# Side-chain changes in a minibinder against an Actinomycetes biotin attachment protein

The target is a biotin attachment protein from Actinomycetes, possibly a single domain of it.

Target sequence: MTDVLFPQMSDRPDATGVIVTWFVQSGETVAEDALIAEVALDKVDAEVLAPASGVITLVAAEDQEVPLGSVIATIA

Starting binder sequence: SEKRKYLRKLKRQLKRFRRIRYRYRKKYKKLLRKIMNGGDIPLFFMYRNHYRKVMKRINKKISKLERLIKRAQ

In silico complex, binder last:
Amino acid sequence: MTDVLFPQMSDRPDATGVIVTWFVQSGETVAEDALIAEVALDKVDAEVLAPASGVITLVAAEDQEVPLGSVIATIA
Amino acid sequence: SEKRKYLRKLKRQLKRFRRIRYRYRKKYKKLLRKIMNGGDIPLFFMYRNHYRKVMKRINKKISKLERLIKRAQ
């Protein structure tokens, strides 16, 4: 089981970002490096790629504020 | 002024999604070449089907933003 983490987009320890768009649904099989989400913090955005192949389960929702480094999805 | 702020927000969002579309299209082309060199047919179709799904969602968001901008002008 592999955790998908919100990327480190700031040096601030209390920074939070948001999930802008999920491109996949819970229960879907994803391949490593597939584009699964777009995220944002302040004026910066980033693409999230699957760190492993497997079945993804979403933890964070679109528009949810989440801390940097938090688990936003799992792949098993 | 409120209309101008609203339009700026919409145009910024449209630029963001167009940038995502451009970057993902480039990444997909590189990934597809790697898969084709390996000859893995099922993997090729898995990535192609995922790419089509993601692009459909991105294009839908872009079309919605284009309509909102047209309406607000």

All structures and effects on binding described here are computed predictions, not measurements.

## Step 1: R19K/K61Y

R19K alters the binder's helix 1 and K61Y its helix 2. Neither original residue has a known partner, because the starting design does not dock reliably. The predicted verdict on this variant is detrimental. It also lacks a dependable pose, so contacts cannot explain the loss, and the starting design remains the current lead.

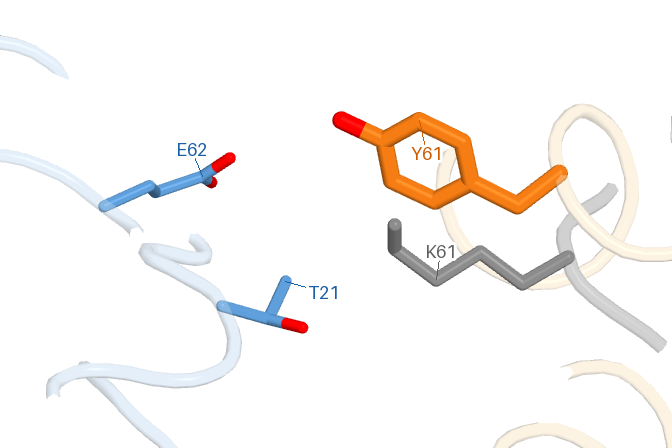
Binder change K61Y near target T21 and E62, with the old side chain in gray, the new one in orange and target residues in blue. These views use one predicted model apiece and draw its polar contacts as dashes; the text follows the consensus of the predictions, so the two can differ.

## Step 2: Y47F/K53R

In the binder's helix 2, Y47F removes a hydroxyl and K53R exchanges one basic group for another, again with no contacts to go by. The pair is predicted to be a wash. Docking remains uncertain, and neither change is kept.

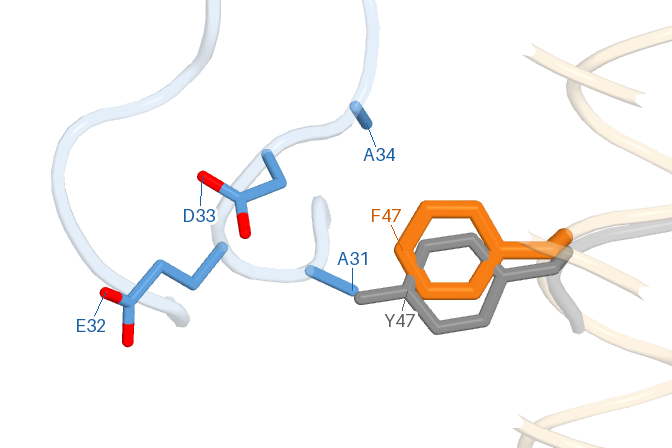
Binder change Y47F near target A31, E32, D33 and A34.

## Step 3: Y24N/Y47Q

Two binder tyrosines, one per helix and neither with an assignable partner, become smaller amides. In the model, this variant engages the target far more strongly than the starting design and becomes the current lead.

A defined pose emerges. Binder N24 grazes target L35 and E47, while binder Q47 makes no persistent contact. Since the amides touch so little, the gain may come from removing a bulky ring that obstructs docking, although neither change is tested alone.

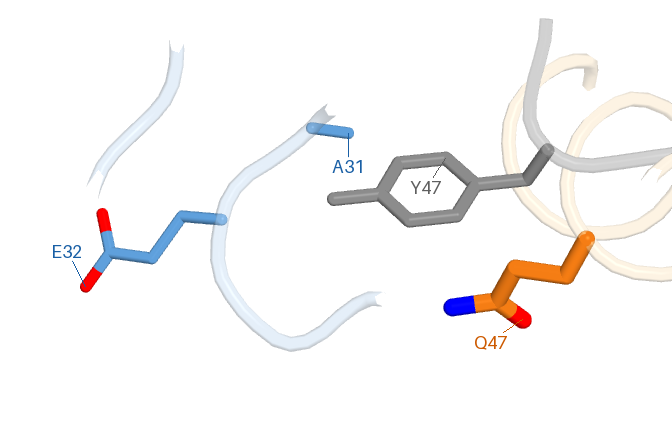
Binder change Y47Q near target A31 and E32.

## Step 4: I20L

Binder I20, in helix 1, rests against target E38. Compared with the current lead, I20L produces looser predicted binding and is dropped.

The leucine reaches target F23 and E47 as well as E38, while binder R57 trades its hydrogen bond to target T21 for simple packing. Touching more residues does not help here, perhaps because isoleucine's shape seats the helices better.

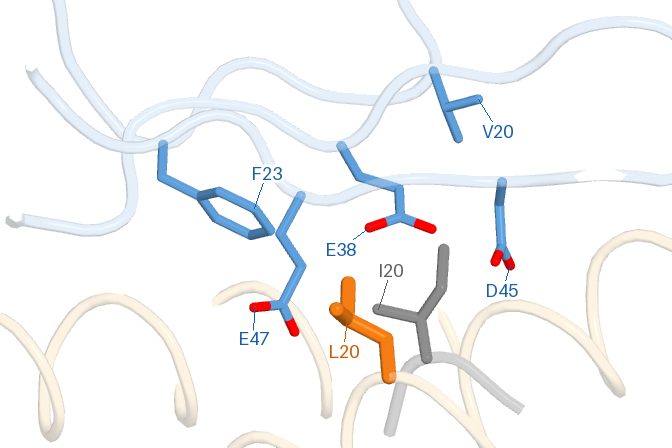
Binder change I20L among target V20, F23, E38, D45 and E47.

## Step 5: R19K/V54L

Binder R19 forms a salt bridge with target D45, and binder V54, in helix 2, lies against target F23 and L35. For R19K/V54L, predicted affinity falls sharply relative to the current lead.

The pose is no longer reliable. Leucine may crowd a nonpolar patch that fits valine, or lysine may pair less well with the aspartate; the two effects cannot be separated.

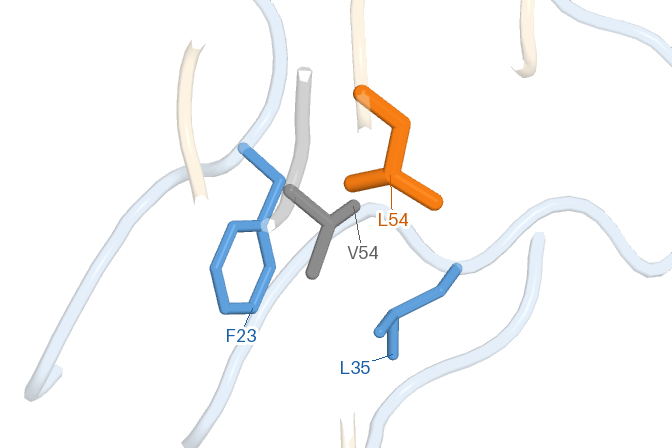
Binder change V54L beside target F23 and L35.

## Step 6: R16H/F17L

In helix 1, binder R16 lies along target V20 and D45 and pairs with the charge of D45. Binder F17 covers target V20 and T21. The modelled verdict on R16H/F17L is strongly detrimental.

The variant does not settle on the target. Histidine is shorter than arginine and mostly neutral, and leucine lacks a broad ring, so either could loosen this end of the interface.

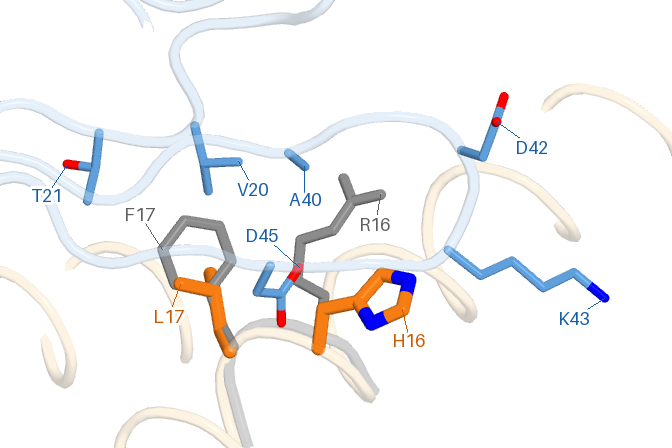
Binder changes R16H/F17L near target V20, T21 and D45, with the two designs superimposed.

## Step 7: R16M

R16M puts a long, uncharged side chain where the binder's arginine meets target V20 and D45. It is predicted to be a major setback.

This change alone abolishes reliable docking. Methionine could offer similar nonpolar packing but cannot form a salt bridge, which suggests that the charged guanidinium group matters.

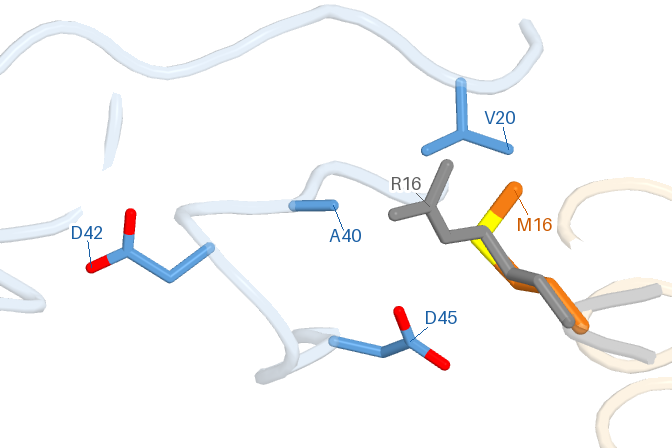
Binder change R16M near target V20, A40, D42 and D45, with the two designs superimposed.

## Step 8: R19G

R19G removes the binder's other side chain that pairs with target D45. The variant is expected to engage the target less strongly than the current lead.

The binder still docks, but G19 has no lasting contact. The lost salt bridge and glycine's poor helix propensity probably both contribute. The smaller penalty suggests that R19 is less central than R16.

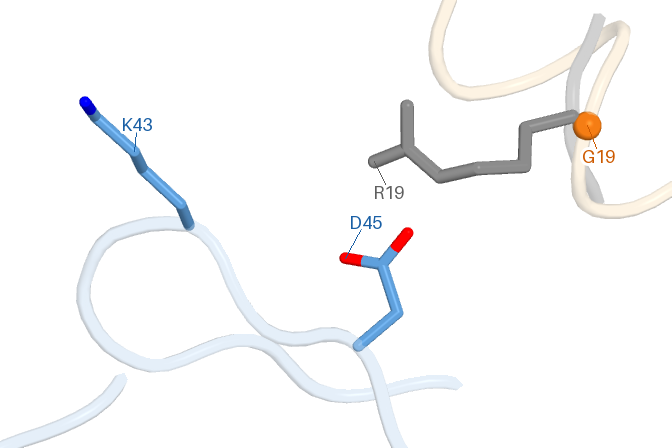
Binder change R19G near target K43 and D45.

## Step 9: I58T

Binder I58, in helix 2, sits against the ring of target F23. Set beside the current lead, I58T produces much looser predicted binding.

No trustworthy pose remains. Threonine keeps the branched shape but is smaller and polar, so this site appears to need a substantial hydrophobic partner for the ring.

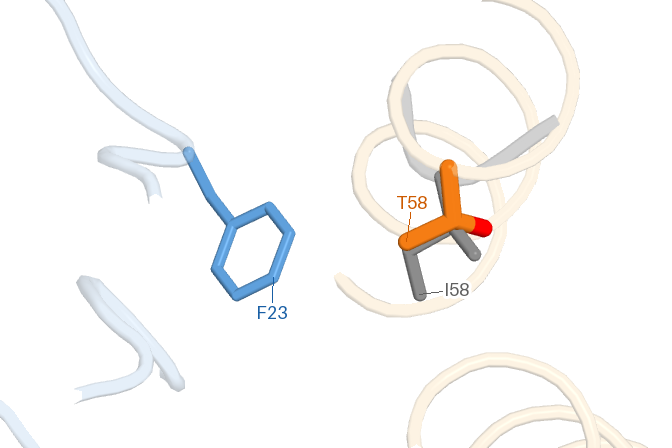
Binder change I58T beside target F23, with the two designs superimposed.

## Step 10: F17P

F17P replaces the binder ring that covers target V20 and T21 with proline. Predicted affinity drops steeply relative to the current lead.

Docking becomes uncertain. Proline both removes the aromatic surface and breaks backbone hydrogen bonding within helix 1, so the result may reflect a distorted helix as much as lost packing.

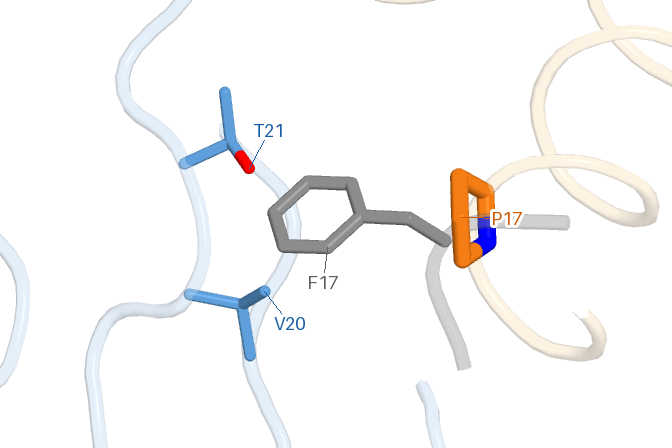
Binder change F17P near target V20 and T21.

## Step 11: R16K/R23W

Binder R16 contacts target V20 and D45, while binder R23, further along helix 1, forms salt bridges with target E38, D45 and E47. The computed verdict on R16K/R23W is severely detrimental.

The model cannot place this variant with confidence. Tryptophan brings bulk and no charge to an acidic cluster, and lysine may not reproduce arginine's hydrogen bonding. Whether lysine alone would serve at position 16 remains open.

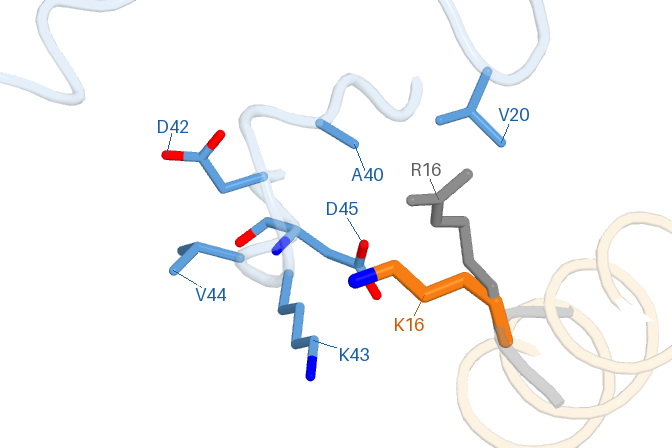
Binder change R16K near target V20, D42 and D45, with the two designs superimposed.

## Step 12: I20A

I20A trims the binder side chain resting on target E38 to a methyl group. The prediction is a large setback.

Unlike leucine, alanine fails to preserve a defined pose. Together, the two variants suggest that position 20 needs hydrophobic bulk to fill the interface, with isoleucine's shape preferred.

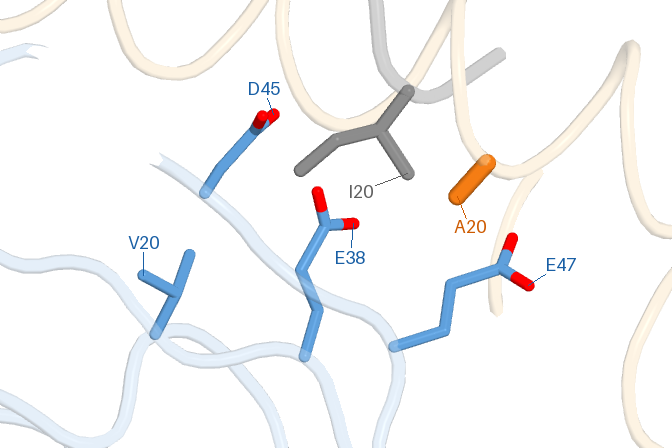
Binder change I20A among target V20, E38, D45 and E47.

## Step 13: F17N/R23Y

Binder F17 covers target V20 and T21, and binder R23 bridges target E38, D45 and E47. The F17N/R23Y variant is modelled as engaging the target far less strongly than the current lead.

It has no settled pose. Asparagine gives up nonpolar surface and tyrosine gives up charge, and either loss could account for the result.

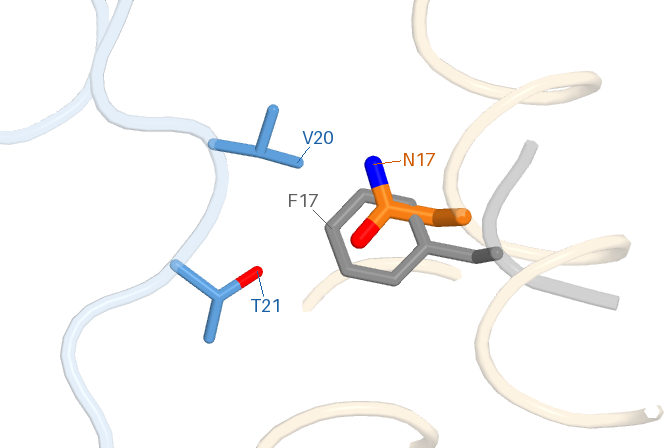
Binder change F17N near target V20 and T21.

## Step 14: R57F

Binder R57, in helix 2, hydrogen bonds to target T21 and the backbone of W22, leans on F23 and forms a salt bridge with E62. Against the current lead, R57F gives far looser predicted binding.

Reliable docking is lost. Phenylalanine might still touch target F23, but it can make none of the polar interactions, which probably help hold this helix in place.

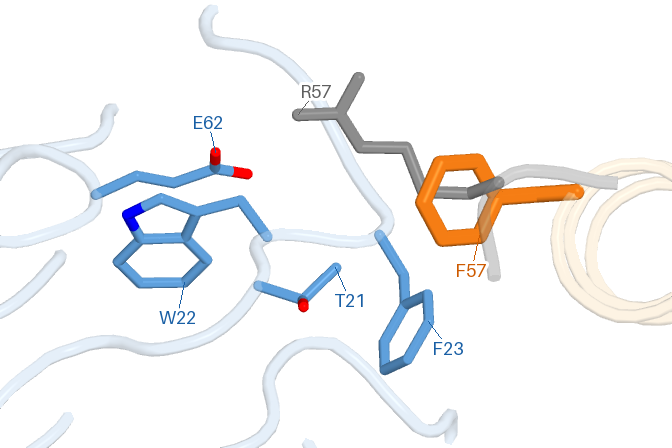
Binder change R57F among target T21, W22, F23 and E62.

## Step 15: Q13R

Binder Q13, in helix 1, has no consistent partner on the target. With Q13R, predicted affinity rises greatly, and this variant becomes the current lead.

Binder R13 hydrogen bonds to target T21 and forms a salt bridge with E38, and the pose shifts. Binder R16 also pairs with target E38, and binder F17 and I20 meet target F23. In exchange, binder R16 and F17 leave target V20, and binder R19 loses its bridge to D45. The longer, charged side chain seems to draw helix 1 into a better placement.

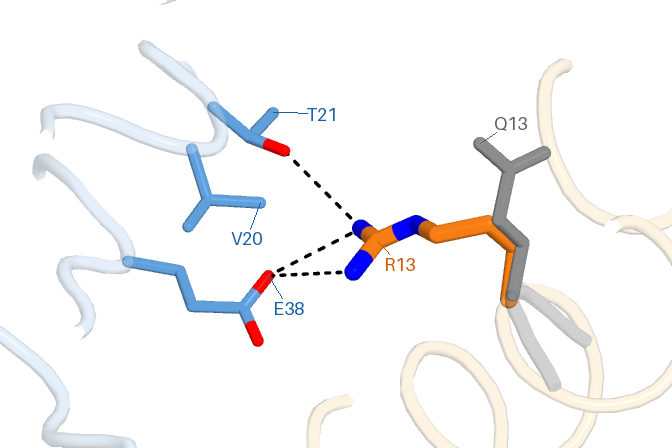
Binder change Q13R near target V20, T21 and E38, with the two designs superimposed.

## Step 16: L43F

Binder L43, in helix 2, makes no regular contact with the target. The predicted verdict on L43F is highly detrimental, and it is not kept.

The ring only brushes target A31, yet the pose moves. Binder N24 leaves target L35, and binder K27 loses target L49 and the D33 backbone. Binder R19 gains a salt bridge to target D45, K27 one to E47, and R57 a hydrogen bond to the W22 backbone. These evidently do not compensate, and the added bulk may push the binder out of its better seating.

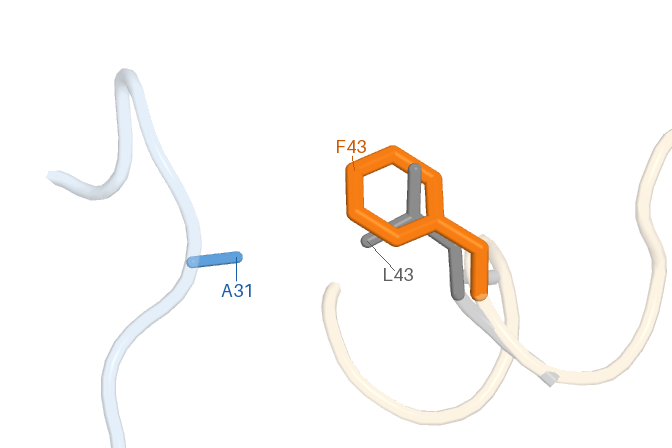
Binder change L43F near target A31, with the two designs superimposed.

## Step 17: K27R/K53R

Binder K27, in helix 1, hydrogen bonds to the backbone of target D33 and lies against L49. Binder K53, in helix 2, rests on target E28 and forms a salt bridge with it. K27R/K53R is a predicted improvement and becomes the current lead.

Binder R27 retains target L49 and exchanges the backbone bond for a salt bridge with E47. Binder R53 keeps the bridge to target E28 and adds a hydrogen bond to the T29 backbone. Binder L31 and M46 also gain contact with target D33 and T29, respectively. Arginine's reach and extra hydrogen bond donors plausibly help, but neither change can be credited alone.

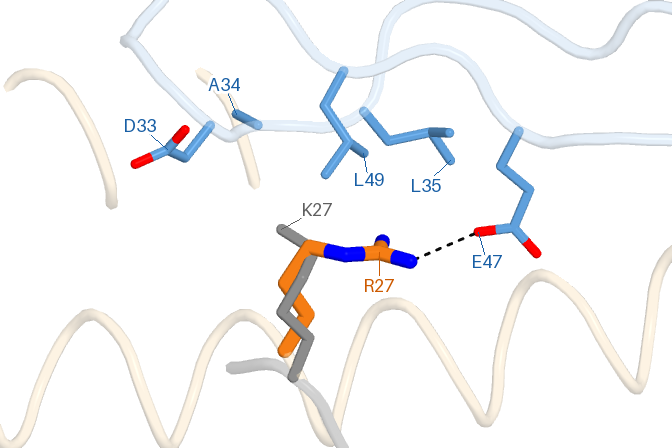
Binder change K27R among target D33, A34, L35, E47 and L49.

## Step 18: M46L/R71K

In helix 2, binder M46 lies over target T29 and A31, whereas binder R71 has no stable partner. The M46L/R71K variant is predicted to engage the target about as strongly as the current lead, which is retained.

Binder L46 touches only target A31, and binder K71 stays free. The contact with target T29 therefore appears to add little.

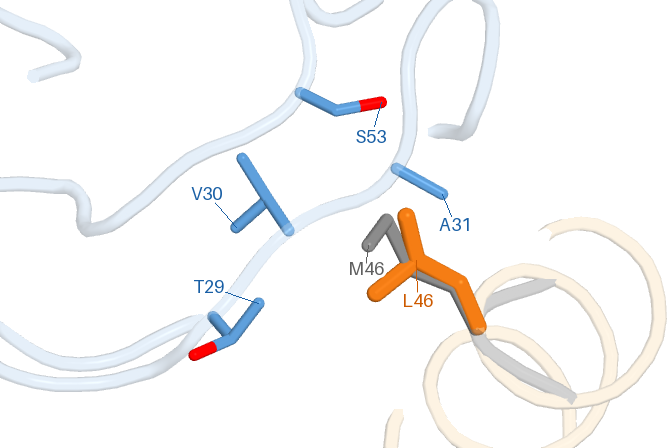
Binder change M46L near target T29, V30 and A31.

## The final design

The best design overall comes from step 17 and carries Q13R/Y24N/K27R/Y47Q/K53R. It has a confidently modelled interface and far stronger predicted binding than the starting design.

Final binder sequence: SEKRKYLRKLKRRLKRFRRIRYRNRKRYKKLLRKIMNGGDIPLFFMQRNHYRRVMKRINKKISKLERLIKRAQ

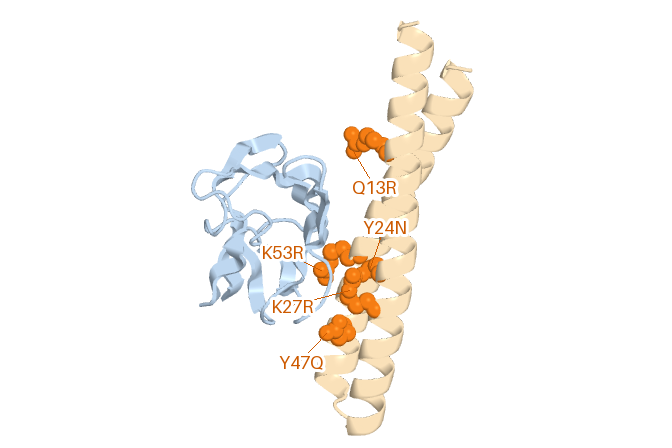
The final complex, with the target in pale blue, the binder in pale orange and side chains that differ from the start as orange spheres.

## What the target wants from a binder

The predictions favor a hydrophobic cluster around target F23, formed by binder F17, I20, V54 and I58. Single changes support isoleucine at positions 20 and 58. The cases for phenylalanine at 17 and valine at 54 are weaker, resting on paired changes and, at 17, a proline.

Around this cluster, they favor arginines facing the target's acidic residues. Binder R16 pairs with target E38, R23 and R27 with E47, and R53 and R57 with E28, the last two also bonding to the target backbone. Positions 16 and 57 have the most direct support from single changes. Arginine is also strongly favored at binder position 13, although its contacts do not persist in the final model.

Compact amides are preferred to the original pair of tyrosines at binder positions 24 and 47. In the final model, binder N24 meets target L35, and binder Q47 touches target A31 and bonds to the E32 backbone. Binder H50, never varied, contacts target V30, A34 and the L35 backbone.

The predictions argue against removing charge at binder positions 16 or 57, shrinking 20 or 58, placing proline at 17 or glycine at 19, and adding an aromatic ring at 43. Conservative changes at 46 and 71 appear to be tolerated.